# Mutating an antibody Fv against an archaeal oxidoreductase subunit

The target was the delta subunit of an archaeal 2-oxoglutarate ferredoxin oxidoreductase, or possibly one domain of it.

Target sequence: MIAINEKLCKGCGICIEFCPRNVFEMSKEINEKGVHVPLPKSPERCTKCNICVLMCPDQAISVNKNE

Starting Fv, numbered sequentially along each chain: VH: QVQLVESGPEMRKPGESLKISCKTSGYTFNSYFIAWVRQLPGKGLQWMGIIYAKKGYARYHPSVQGHVTMSTDSSLTTAYLQWSSLKASDTGIYYCARLSVSYYPAPYLDSWGQGTLVTVSS VL: DIQLTQSPDSLAVSLGERATINCKSSQSLLNSDDDYNLLAWYQHKSGQPPKLLFFWADRRQSGVSDRFSGSGSGTDFTLTIDNLQAEDVALYYCQHFRQYPANFGQGTKLEIK

Predicted starting complex, target first:
Amino acid sequence: MIAINEKLCKGCGICIEFCPRNVFEMSKEINEKGVHVPLPKSPERCTKCNICVLMCPDQAISVNKNE
Amino acid sequence: QVQLVESGPEMRKPGESLKISCKTSGYTFNSYFIAWVRQLPGKGLQWMGIIYAKKGYARYHPSVQGHVTMSTDSSLTTAYLQWSSLKASDTGIYYCARLSVSYYPAPYLDSWGQGTLVTVSS
Amino acid sequence: DIQLTQSPDSLAVSLGERATINCKSSQSLLNSDDDYNLLAWYQHKSGQPPKLLFFWADRRQSGVSDRFSGSGSGTDFTLTIDNLQAEDVALYYCQHFRQYPANFGQGTKLEIK
């Protein structure tokens, strides 16, 4: 399970650019804080390399083995 | 061939500024992170932080946060590490290294610079 | 923070014999799939930059001699050097990439007895 904590995420988009498997896309809609947040569009492509977790400046991304 | 070539040795006094460089070649600079790793006298390798070359987006180890600045210049394919005010305890060897980003396995530092000796003494 | 503790801090081994270096992690380094460990090994010879030996704990980097092997899982990892050669004299480090910051172990100095 790939989860993005929208309360922490400021929408920098680095995870979209950096993911070698193109798991993420930026949402087309803003949330209630006025931020476009990334979505795990293709979570099945994830190799769980942990790069997005390691590099997120907001610490807003988690990758769990459950589900 | 991937190469990271660092600037030459530096001697400074406490309180002085310094900017060292890591010039890269042989790969697409904007597609990779650059890490900085230091070795202080009598110590092992210490992670200092990492910068995404394309956007210059940096994340620092807490022990150096606020003390150093990482930056890049994509037109020169060069990463920089700088201090606004050096301390004697900054004496050591500073390595730049490329973080693998497009490789199937987990991230690791696959190519390293030769290291820059920084000496800070009165 | 995840801490990596190497043992021993230094060792001396006769030419042609086996050297064994251990790395213990304060937390499991298994990825979310439990398939592989987020740990790398490096060799650092005097006057040279560090050199990657293994990633995923046991996957040899291209150009690394088959005398070297990496093993272990979870919290306990081992680097083994068989048929020790003089050029193997170096400092050896483990590093994790499980979470930020990506700390190194304190290093192990390998010498010829």
């Amino acid at each position: 399970m790939i989860a993005i904590n929208e309360k922490l995420c400021k929408g920098c988009g680095i995870c979209i650019e950096f993911c070698p498997r193109n798991v993420f896309e930026m949402s087309k809609e803003i949330n209630e804080k006025g931020v476009h947040v990334p979505l795990p569009k293709s979570p099945e492509r994830c190799t769980k390399c942990n790069i997005c977790v390691l590099m997120c400046p907001d610490q807003a991304i988690s990758v769990n083995k459950n589900e | 061939q991937v190469q990271l070539v660092e600037s030459g040795p530096e001697m400074r006094k406490p309180g002085e500024s310094l900017k060292i460089s890591c010039k890269t070649s042989g790969y697409t600079f904007n597609s990779y992170f650059i890490a900085w790793v230091r070795q202080l006298p009598g110590k092992g390798l210490q992670w200092m932080g990492i910068i995404y070359a394309k956007k210059g987006y940096a994340r620092y180890h807490p022990s150096v946060q606020g003390h150093v600045t990482m930056s890049t210049d994509s037109s020169l394919t060069t990463a920089y590490l700088q201090w606004s005010s050096l301390k004697a305890s900054d004496t050591g060897i500073y390595y730049c290294a490329r973080l693998s980003v497009s490789y199937y396995p987990a991230p690791y530092l696959d190519s390293w610079g030769q290291g820059t000796l920084v000496t800070v003494s009165s | 923070d995840i801490q990596l503790t190497q043992s021993p801090d230094s060792l001396a081994v006769s030419l042609g014999e086996r050297a064994t270096i251990n790395c213990k992690s304060s937390q499991s380094l298994l990825n979310s799939d439990d398939d592989y460990n987020l740990l790398a090994w490096y060799q650092h010879k005097s006057g040279q930059p560090p050199k990657l030996l293994f990633f995923w704990a046991d996957r040899r980097q291209s150009g690394v001699s088959d005398r070297f092997s990496g093993s272990g899982s979870g919290t306990d990892f081992t680097l083994t050097i068989d048929n020790l050669q003089a050029e193997d004299v170096a400092l050896y480090y483990c590093q994790h990439f499980r979470q930020y910051p990506a700390n190194f172990g304190q290093g192990t100095k390998l010498e010829i007895k």

Every structure here, and every gain, loss or lack of change, was computed rather than measured.

## CDR-H2 and its light-chain partners

Round 1 tried heavy Lys55Glu/light Ser32Thr, and predicted affinity was much lower than for the starting design, our first template. Heavy Lys55 had made a salt bridge to target Glu17 and a hydrogen bond to the target Cys12 backbone, while light Ser32 only brushed target Val63 and Asn64. The variant could not be placed reliably. Putting an acid opposite an acid is a plausible cause, though neither mutation was tested alone.

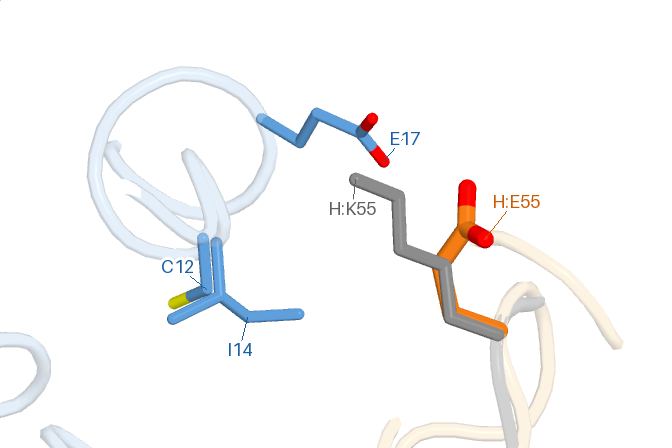
Heavy Lys55Glu near target Cys12, Ile14 and Glu17, with the variant laid onto the earlier pose (old side chain gray, new one orange, target residues blue). Dashes in these pictures mark polar contacts in a single prediction; the description keeps to bonds found in a majority of the models.

In round 2, heavy Ile50Tyr/heavy Tyr57Gly/light Phe97Asp was predicted to weaken binding. Heavy Ile50 had rested against target Met55, heavy Tyr57 against target Pro57, and light Phe97 had grazed target Asn50 and Leu54. No dependable pose emerged, but crowding, a lost ring or a charge beside a nonpolar surface could each have contributed.

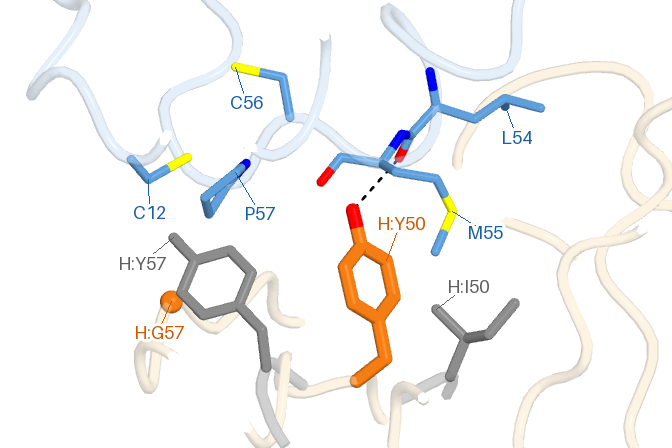
Heavy Ile50Tyr/Tyr57Gly with target Cys12, Leu54, Met55, Cys56 and Pro57.

Round 3, heavy Ile50Gln/light Phe97Tyr, was also predicted to be damaging, again with an uncertain placement. Both mutations brought polar groups toward target Leu54 and Met55, which may be a poor place to bury them. The starting design remained the template.

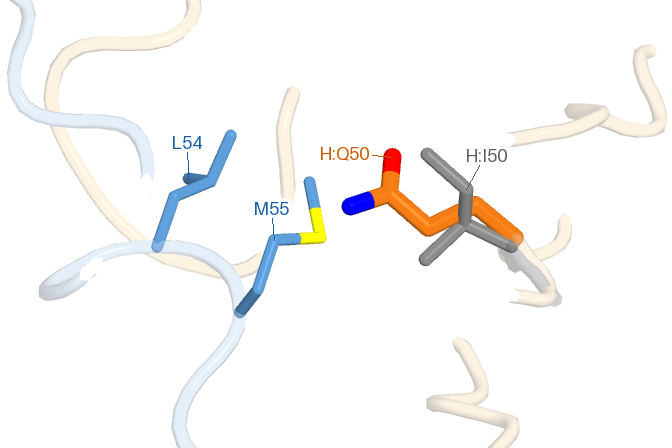
Heavy Ile50Gln beside target Leu54 and Met55, with the variant laid onto the earlier pose.

## The heavy-chain loops and the target's Ile14–Phe18 helix

Heavy Ser31His/Pro105Gly, in round 4, was predicted to strengthen binding and became the template. In CDR-H1, heavy His31 just reached target Phe18, where serine had made no steady contact. In CDR-H3, heavy Gly105 skimmed target Pro20 and Thr47 as well as Cys49, which proline had brushed.

More happened elsewhere. Light Asn31 met target Lys48, light Leu38 met target Cys49, and light Tyr36 hydrogen-bonded to that cysteine's backbone, although heavy Tyr52 left target Phe18. A more flexible CDR-H3 may have let the light chain settle closer, but the two mutations cannot be separated.

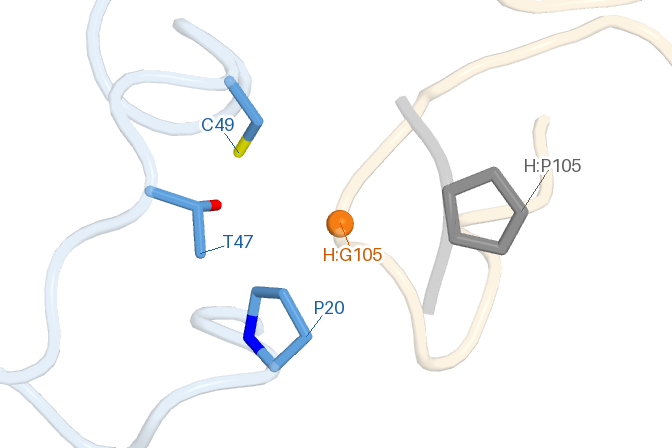
Heavy Pro105Gly near target Pro20, Thr47 and Cys49, with the old binder laid onto the new pose.

Round 5 changed only heavy Lys55His, and predicted affinity was lower. Histidine leaned on target Ile14 but gave up both the Cys12 backbone bond and the Glu17 salt bridge. Light Tyr36 also lost its bond to target Cys49. Together with round 1, this suggested that the site suits lysine's long reach and charged, hydrogen-donating tip.

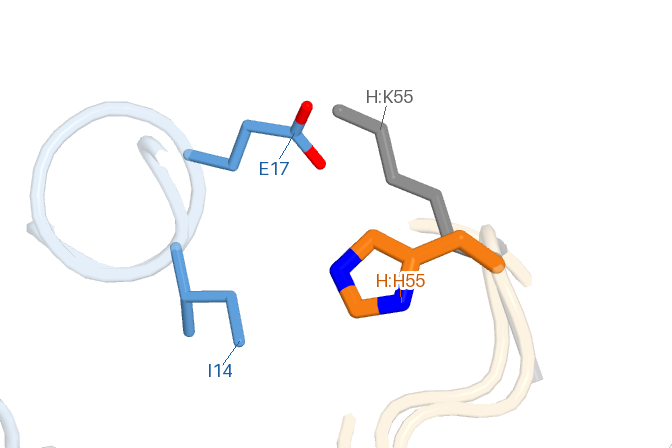
Heavy Lys55His near target Ile14 and Glu17, with the old binder laid onto the new pose.

For round 6, heavy Phe33Leu/light Tyr36Met, the prediction was weaker binding. Heavy Phe33 had spanned target Ile14, Phe18 and Met55, and leucine no longer reached Ile14. Light Tyr36 had lain against target Thr47, bonding to it and to the Thr47 and Cys49 backbone, whereas methionine found no steady partner. Either loss could have mattered.

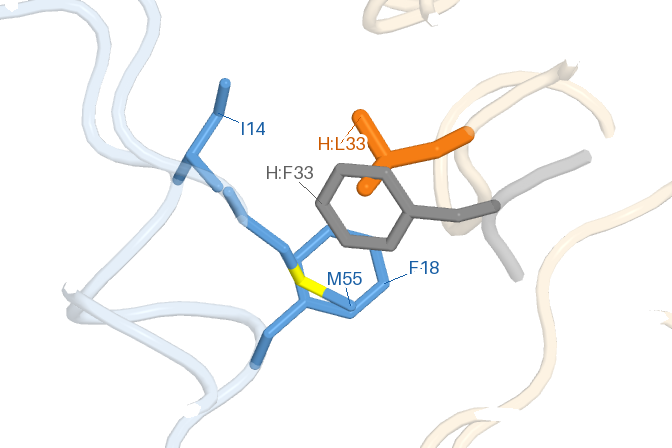
Heavy Phe33Leu with target Ile14, Phe18 and Met55.

Heavy Phe33Trp alone, in round 7, was predicted to be damaging. Tryptophan touched the same target residues as phenylalanine, and heavy Tyr52 and Pro107 even gained contacts. However, heavy Lys54 and Lys55 lost their salt bridges to target Glu17, and light Ser32 lost its bond to the target Val63 backbone. The larger ring may have nudged the surrounding loops out of position.

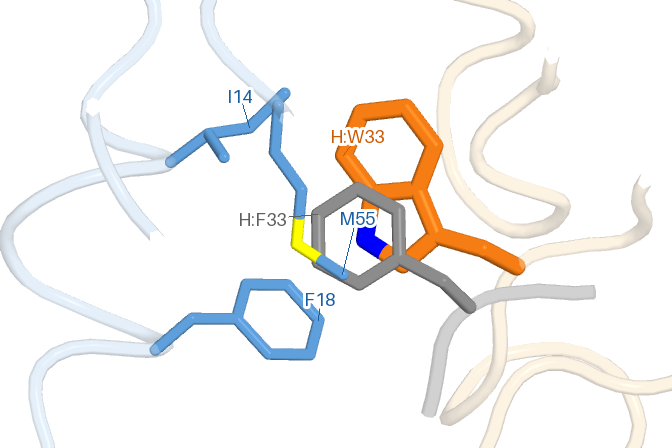
Heavy Phe33Trp with target Ile14, Phe18 and Met55.

## CDR-L1 and the surface around target Lys48

Round 8 combined heavy Tyr57Ile/light Asn31Leu/light Ser32Gly, and predicted affinity fell. Heavy Ile57 kept target Ile14 and Pro57 but not Cys12. Light Leu31 lay against target Lys48 and Cys49 without asparagine's bond to the Thr47 backbone. Light Gly32 lost serine's hold on target Val63 and Asn64 and only grazed Lys48. The salt bridge from light Asp33 to target Lys48 went too, suggesting that CDR-L1 had loosened.

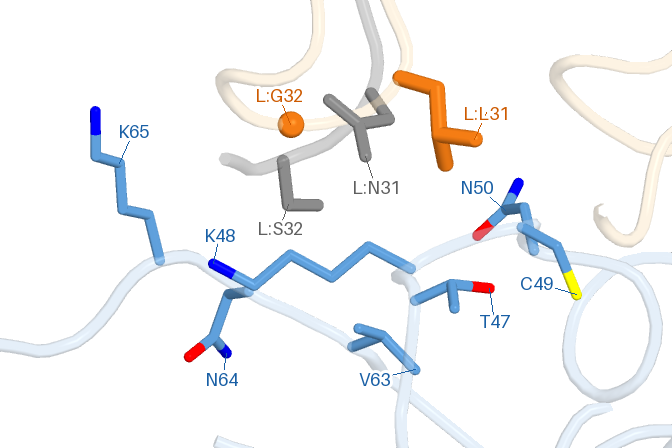
Light Asn31Leu/Ser32Gly with target Thr47 through Asn50 and Val63 through Lys65.

Heavy Ala58Val/light Ser32Ala/light Tyr36Phe, round 9, was predicted to be tolerated, and the template stayed as it was. Heavy position 58 lost only a marginal touch on target Pro57. Light Ala32 still sat against target Lys48 and Asn64, and light Phe36 against target Thr47 and Cys49. The hydrogen bonds of both removed hydroxyls were gone, so shape seemed to count for more here than those bonds.

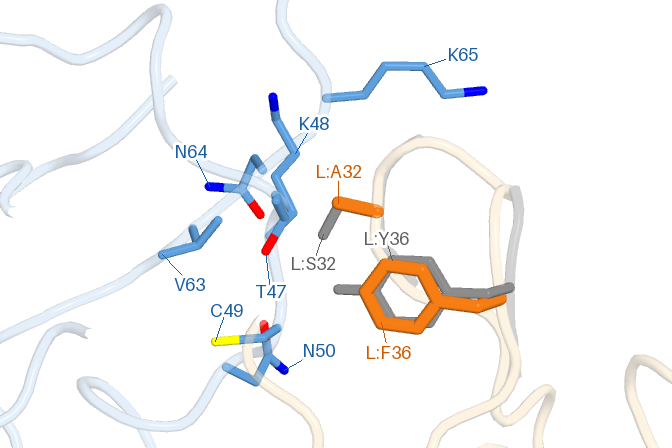
Light Ser32Ala/Tyr36Phe with target Thr47 through Asn50 and Val63 through Lys65.

In round 10, heavy Tyr103Phe/heavy Tyr104Asn/light Asp34Tyr was predicted to weaken binding severely. The original residues had made only glancing contact with target Arg21, Thr47 and Lys65, respectively, and the variant had no trustworthy pose. Such slight contacts did not explain so large a drop. A change in loop shape or charge was possible.

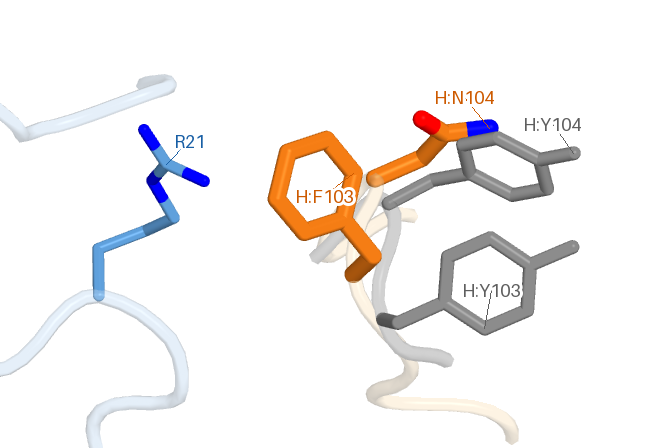
Heavy Tyr103Phe/Tyr104Asn with target Arg21.

Round 11 brought heavy Ala58Gln/light Ser32Asn/light Tyr36Arg and a lower predicted affinity. Heavy Gln58 found no steady partner. Light Asn32 kept the target Val63 bond and added one to Asn64, but left Lys48. Light Arg36 retained only the bond to the target Thr47 backbone, without the ring's snug fit. Across the interface, heavy Tyr52 and Lys55 let go of target Glu17. A new hydrogen bond evidently did not guarantee a better design.

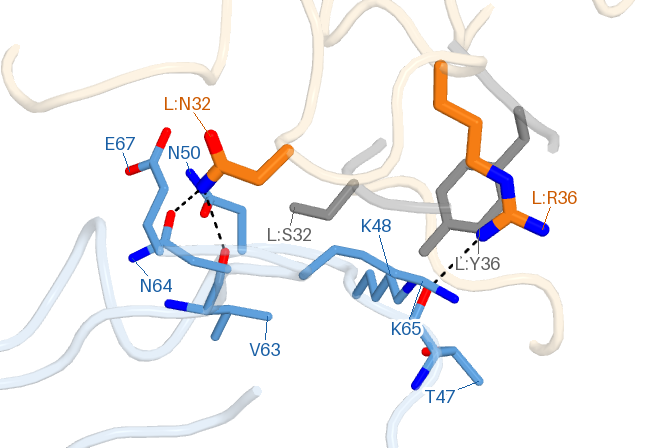
Light Ser32Asn/Tyr36Arg with target Thr47, Lys48, Asn50, Val63, Asn64, Lys65 and Glu67.

## The heavy chain across the target's nonpolar face

With heavy Phe33Leu/Tyr52Ile in round 12, predicted affinity was about unchanged, and the template was kept. Heavy Leu33 again missed target Ile14. Heavy Ile52 covered both Ile14 and Phe18 of the target, though it gave up tyrosine's bond to Glu17, and the heavy Lys55 salt bridge also disappeared. Either isoleucine made up for the smaller leucine, or light Tyr36Met had been the main problem in round 6.

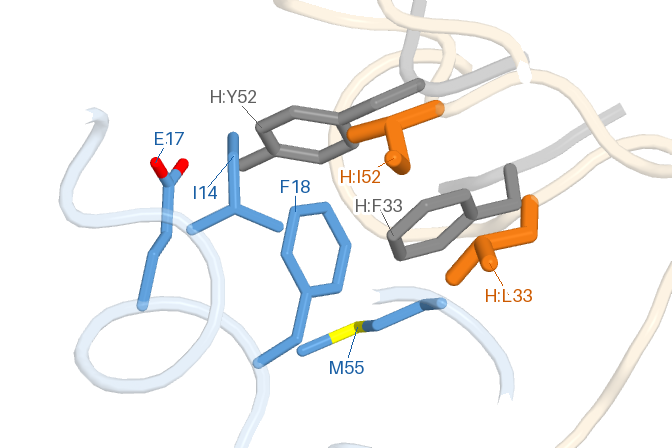
Heavy Phe33Leu/Tyr52Ile with target Ile14, Glu17, Phe18 and Met55.

Round 13, heavy Tyr103His, was predicted to be neutral and was not carried forward. Histidine hydrogen-bonded to target Arg21, which tyrosine had merely brushed. A bond at the edge of an interface competes with water, which may be why it added nothing clear.

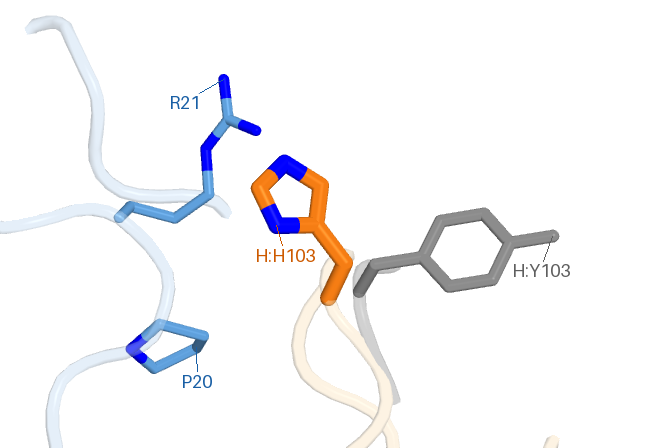
Heavy Tyr103His with target Pro20 and Arg21.

Heavy Tyr57Gln/light Asp34Glu was predicted to be damaging in round 14. Like isoleucine before it, heavy Gln57 stayed against target Ile14 and Pro57 but lost Cys12. Light Glu34 lost aspartate's faint contact with target Lys65. Thinner coverage of the nonpolar patch was a possible cause, although the mutations were not separated.

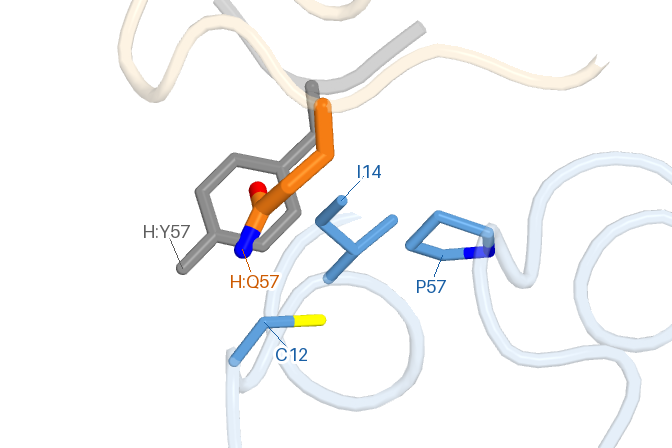
Heavy Tyr57Gln with target Cys12, Ile14 and Pro57.

Round 15 tested heavy Val101Leu/heavy Ala106Pro/light Tyr36Ala, which was predicted to weaken binding. Heavy Val101 had nestled among target Phe18, Pro20 and Ile51, whereas the longer leucine touched only Phe18. Heavy Pro106 grazed target Cys49 much as alanine had. Light Ala36 lost all steady contact, and light Asn31 and Ser32 came away from target Lys48. This fitted the idea that the ring at light position 36 helps seat CDR-L1.

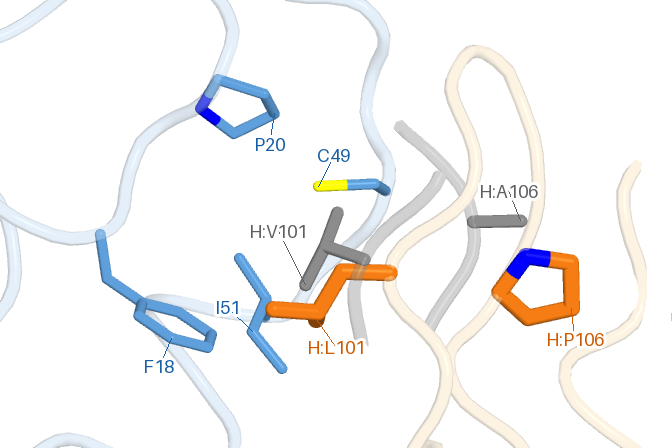
Heavy Val101Leu/Ala106Pro with target Phe18, Pro20, Cys49 and Ile51.

Heavy Pro107Leu, the only mutation in round 16, was predicted to be advantageous and became the template. Proline had only skimmed target Cys49 and Ile51, while leucine sat firmly against Ile51. The longer nonpolar side chain probably filled spare room beside that helix residue.

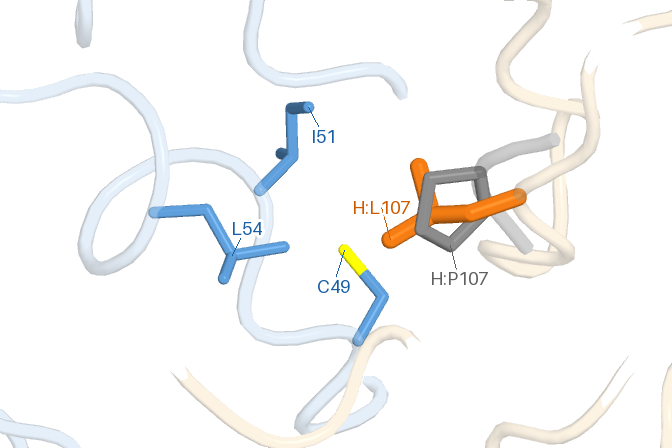
Heavy Pro107Leu with target Cys49, Ile51 and Leu54.

In round 17, heavy Ile50Gly/Tyr52Glu/Tyr57Leu gave a higher predicted affinity and was carried forward. Heavy Gly50 kept only a faint contact with target Met55. Heavy Leu57 held target Cys12 and Ile14 and added Pro57, which tyrosine was not touching in this template. Heavy Glu52 still lay against target Ile14 and Phe18, but swapped a hydrogen bond to Glu17 for a nearby like charge.

Heavy Phe33 and Leu99 newly reached target Ile51, while heavy Val101 left target Phe18, and heavy Tyr104 and light Tyr36 each lost a hydrogen bond. Trimming CDR-H2 may have let the nonpolar surfaces fit better. No single mutation could be credited, and the glutamate may have been a cost that the others outweighed.

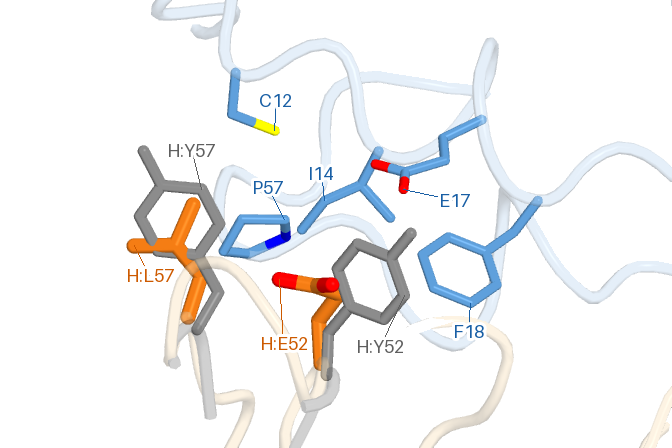
Heavy Tyr52Glu/Tyr57Leu with target Cys12, Ile14, Glu17, Phe18 and Pro57.

## What the target wants from a binder

The round 17 design was the best overall. It carried heavy Ser31His/Ile50Gly/Tyr52Glu/Tyr57Leu/Pro105Gly/Pro107Leu and an unchanged light chain. Its predicted affinity was much higher than at the start, with moderate confidence in the modelled interface.

Final sequence: VH: QVQLVESGPEMRKPGESLKISCKTSGYTFNHYFIAWVRQLPGKGLQWMGGIEAKKGLARYHPSVQGHVTMSTDSSLTTAYLQWSSLKASDTGIYYCARLSVSYYGALYLDSWGQGTLVTVSS VL: DIQLTQSPDSLAVSLGERATINCKSSQSLLNSDDDYNLLAWYQHKSGQPPKLLFFWADRRQSGVSDRFSGSGSGTDFTLTIDNLQAEDVALYYCQHFRQYPANFGQGTKLEIK

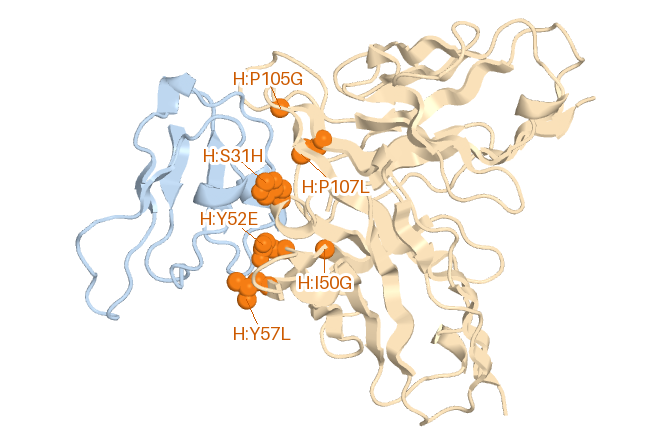
The final complex, with the target pale blue, the binder pale orange and side chains that differ from the start as orange spheres.

The predictions favored well-fitted nonpolar side chains over target Ile14, Phe18, Ile51, Leu54 and Met55. Heavy Phe33, Leu99, Val101 and Leu107 covered this face along with light Phe97 and Tyr100, and Leu107 was the only gain traced to a single mutation. At heavy position 57, they favored a residue reaching target Cys12, as tyrosine and leucine did.

Around that core, they favored lysine at heavy position 55, whose bond to the target Cys12 backbone outlasted its salt bridge, and an aromatic ring at light position 36 beside target Thr47. Serine or alanine suited light position 32. The final model also had heavy Arg59 bonded to the target Val53 and Leu54 backbone and light Asp33 and Asp34 paired with target Lys48 and Lys65, though none was tested alone.

The predictions argued against tryptophan at heavy position 33 and against replacing heavy Lys55. Less firmly, since these came in combinations, they disfavored large or polar residues at heavy position 50, losing the ring at light position 36, and stripping hydrogen bonds and side-chain contact from CDR-L1 together.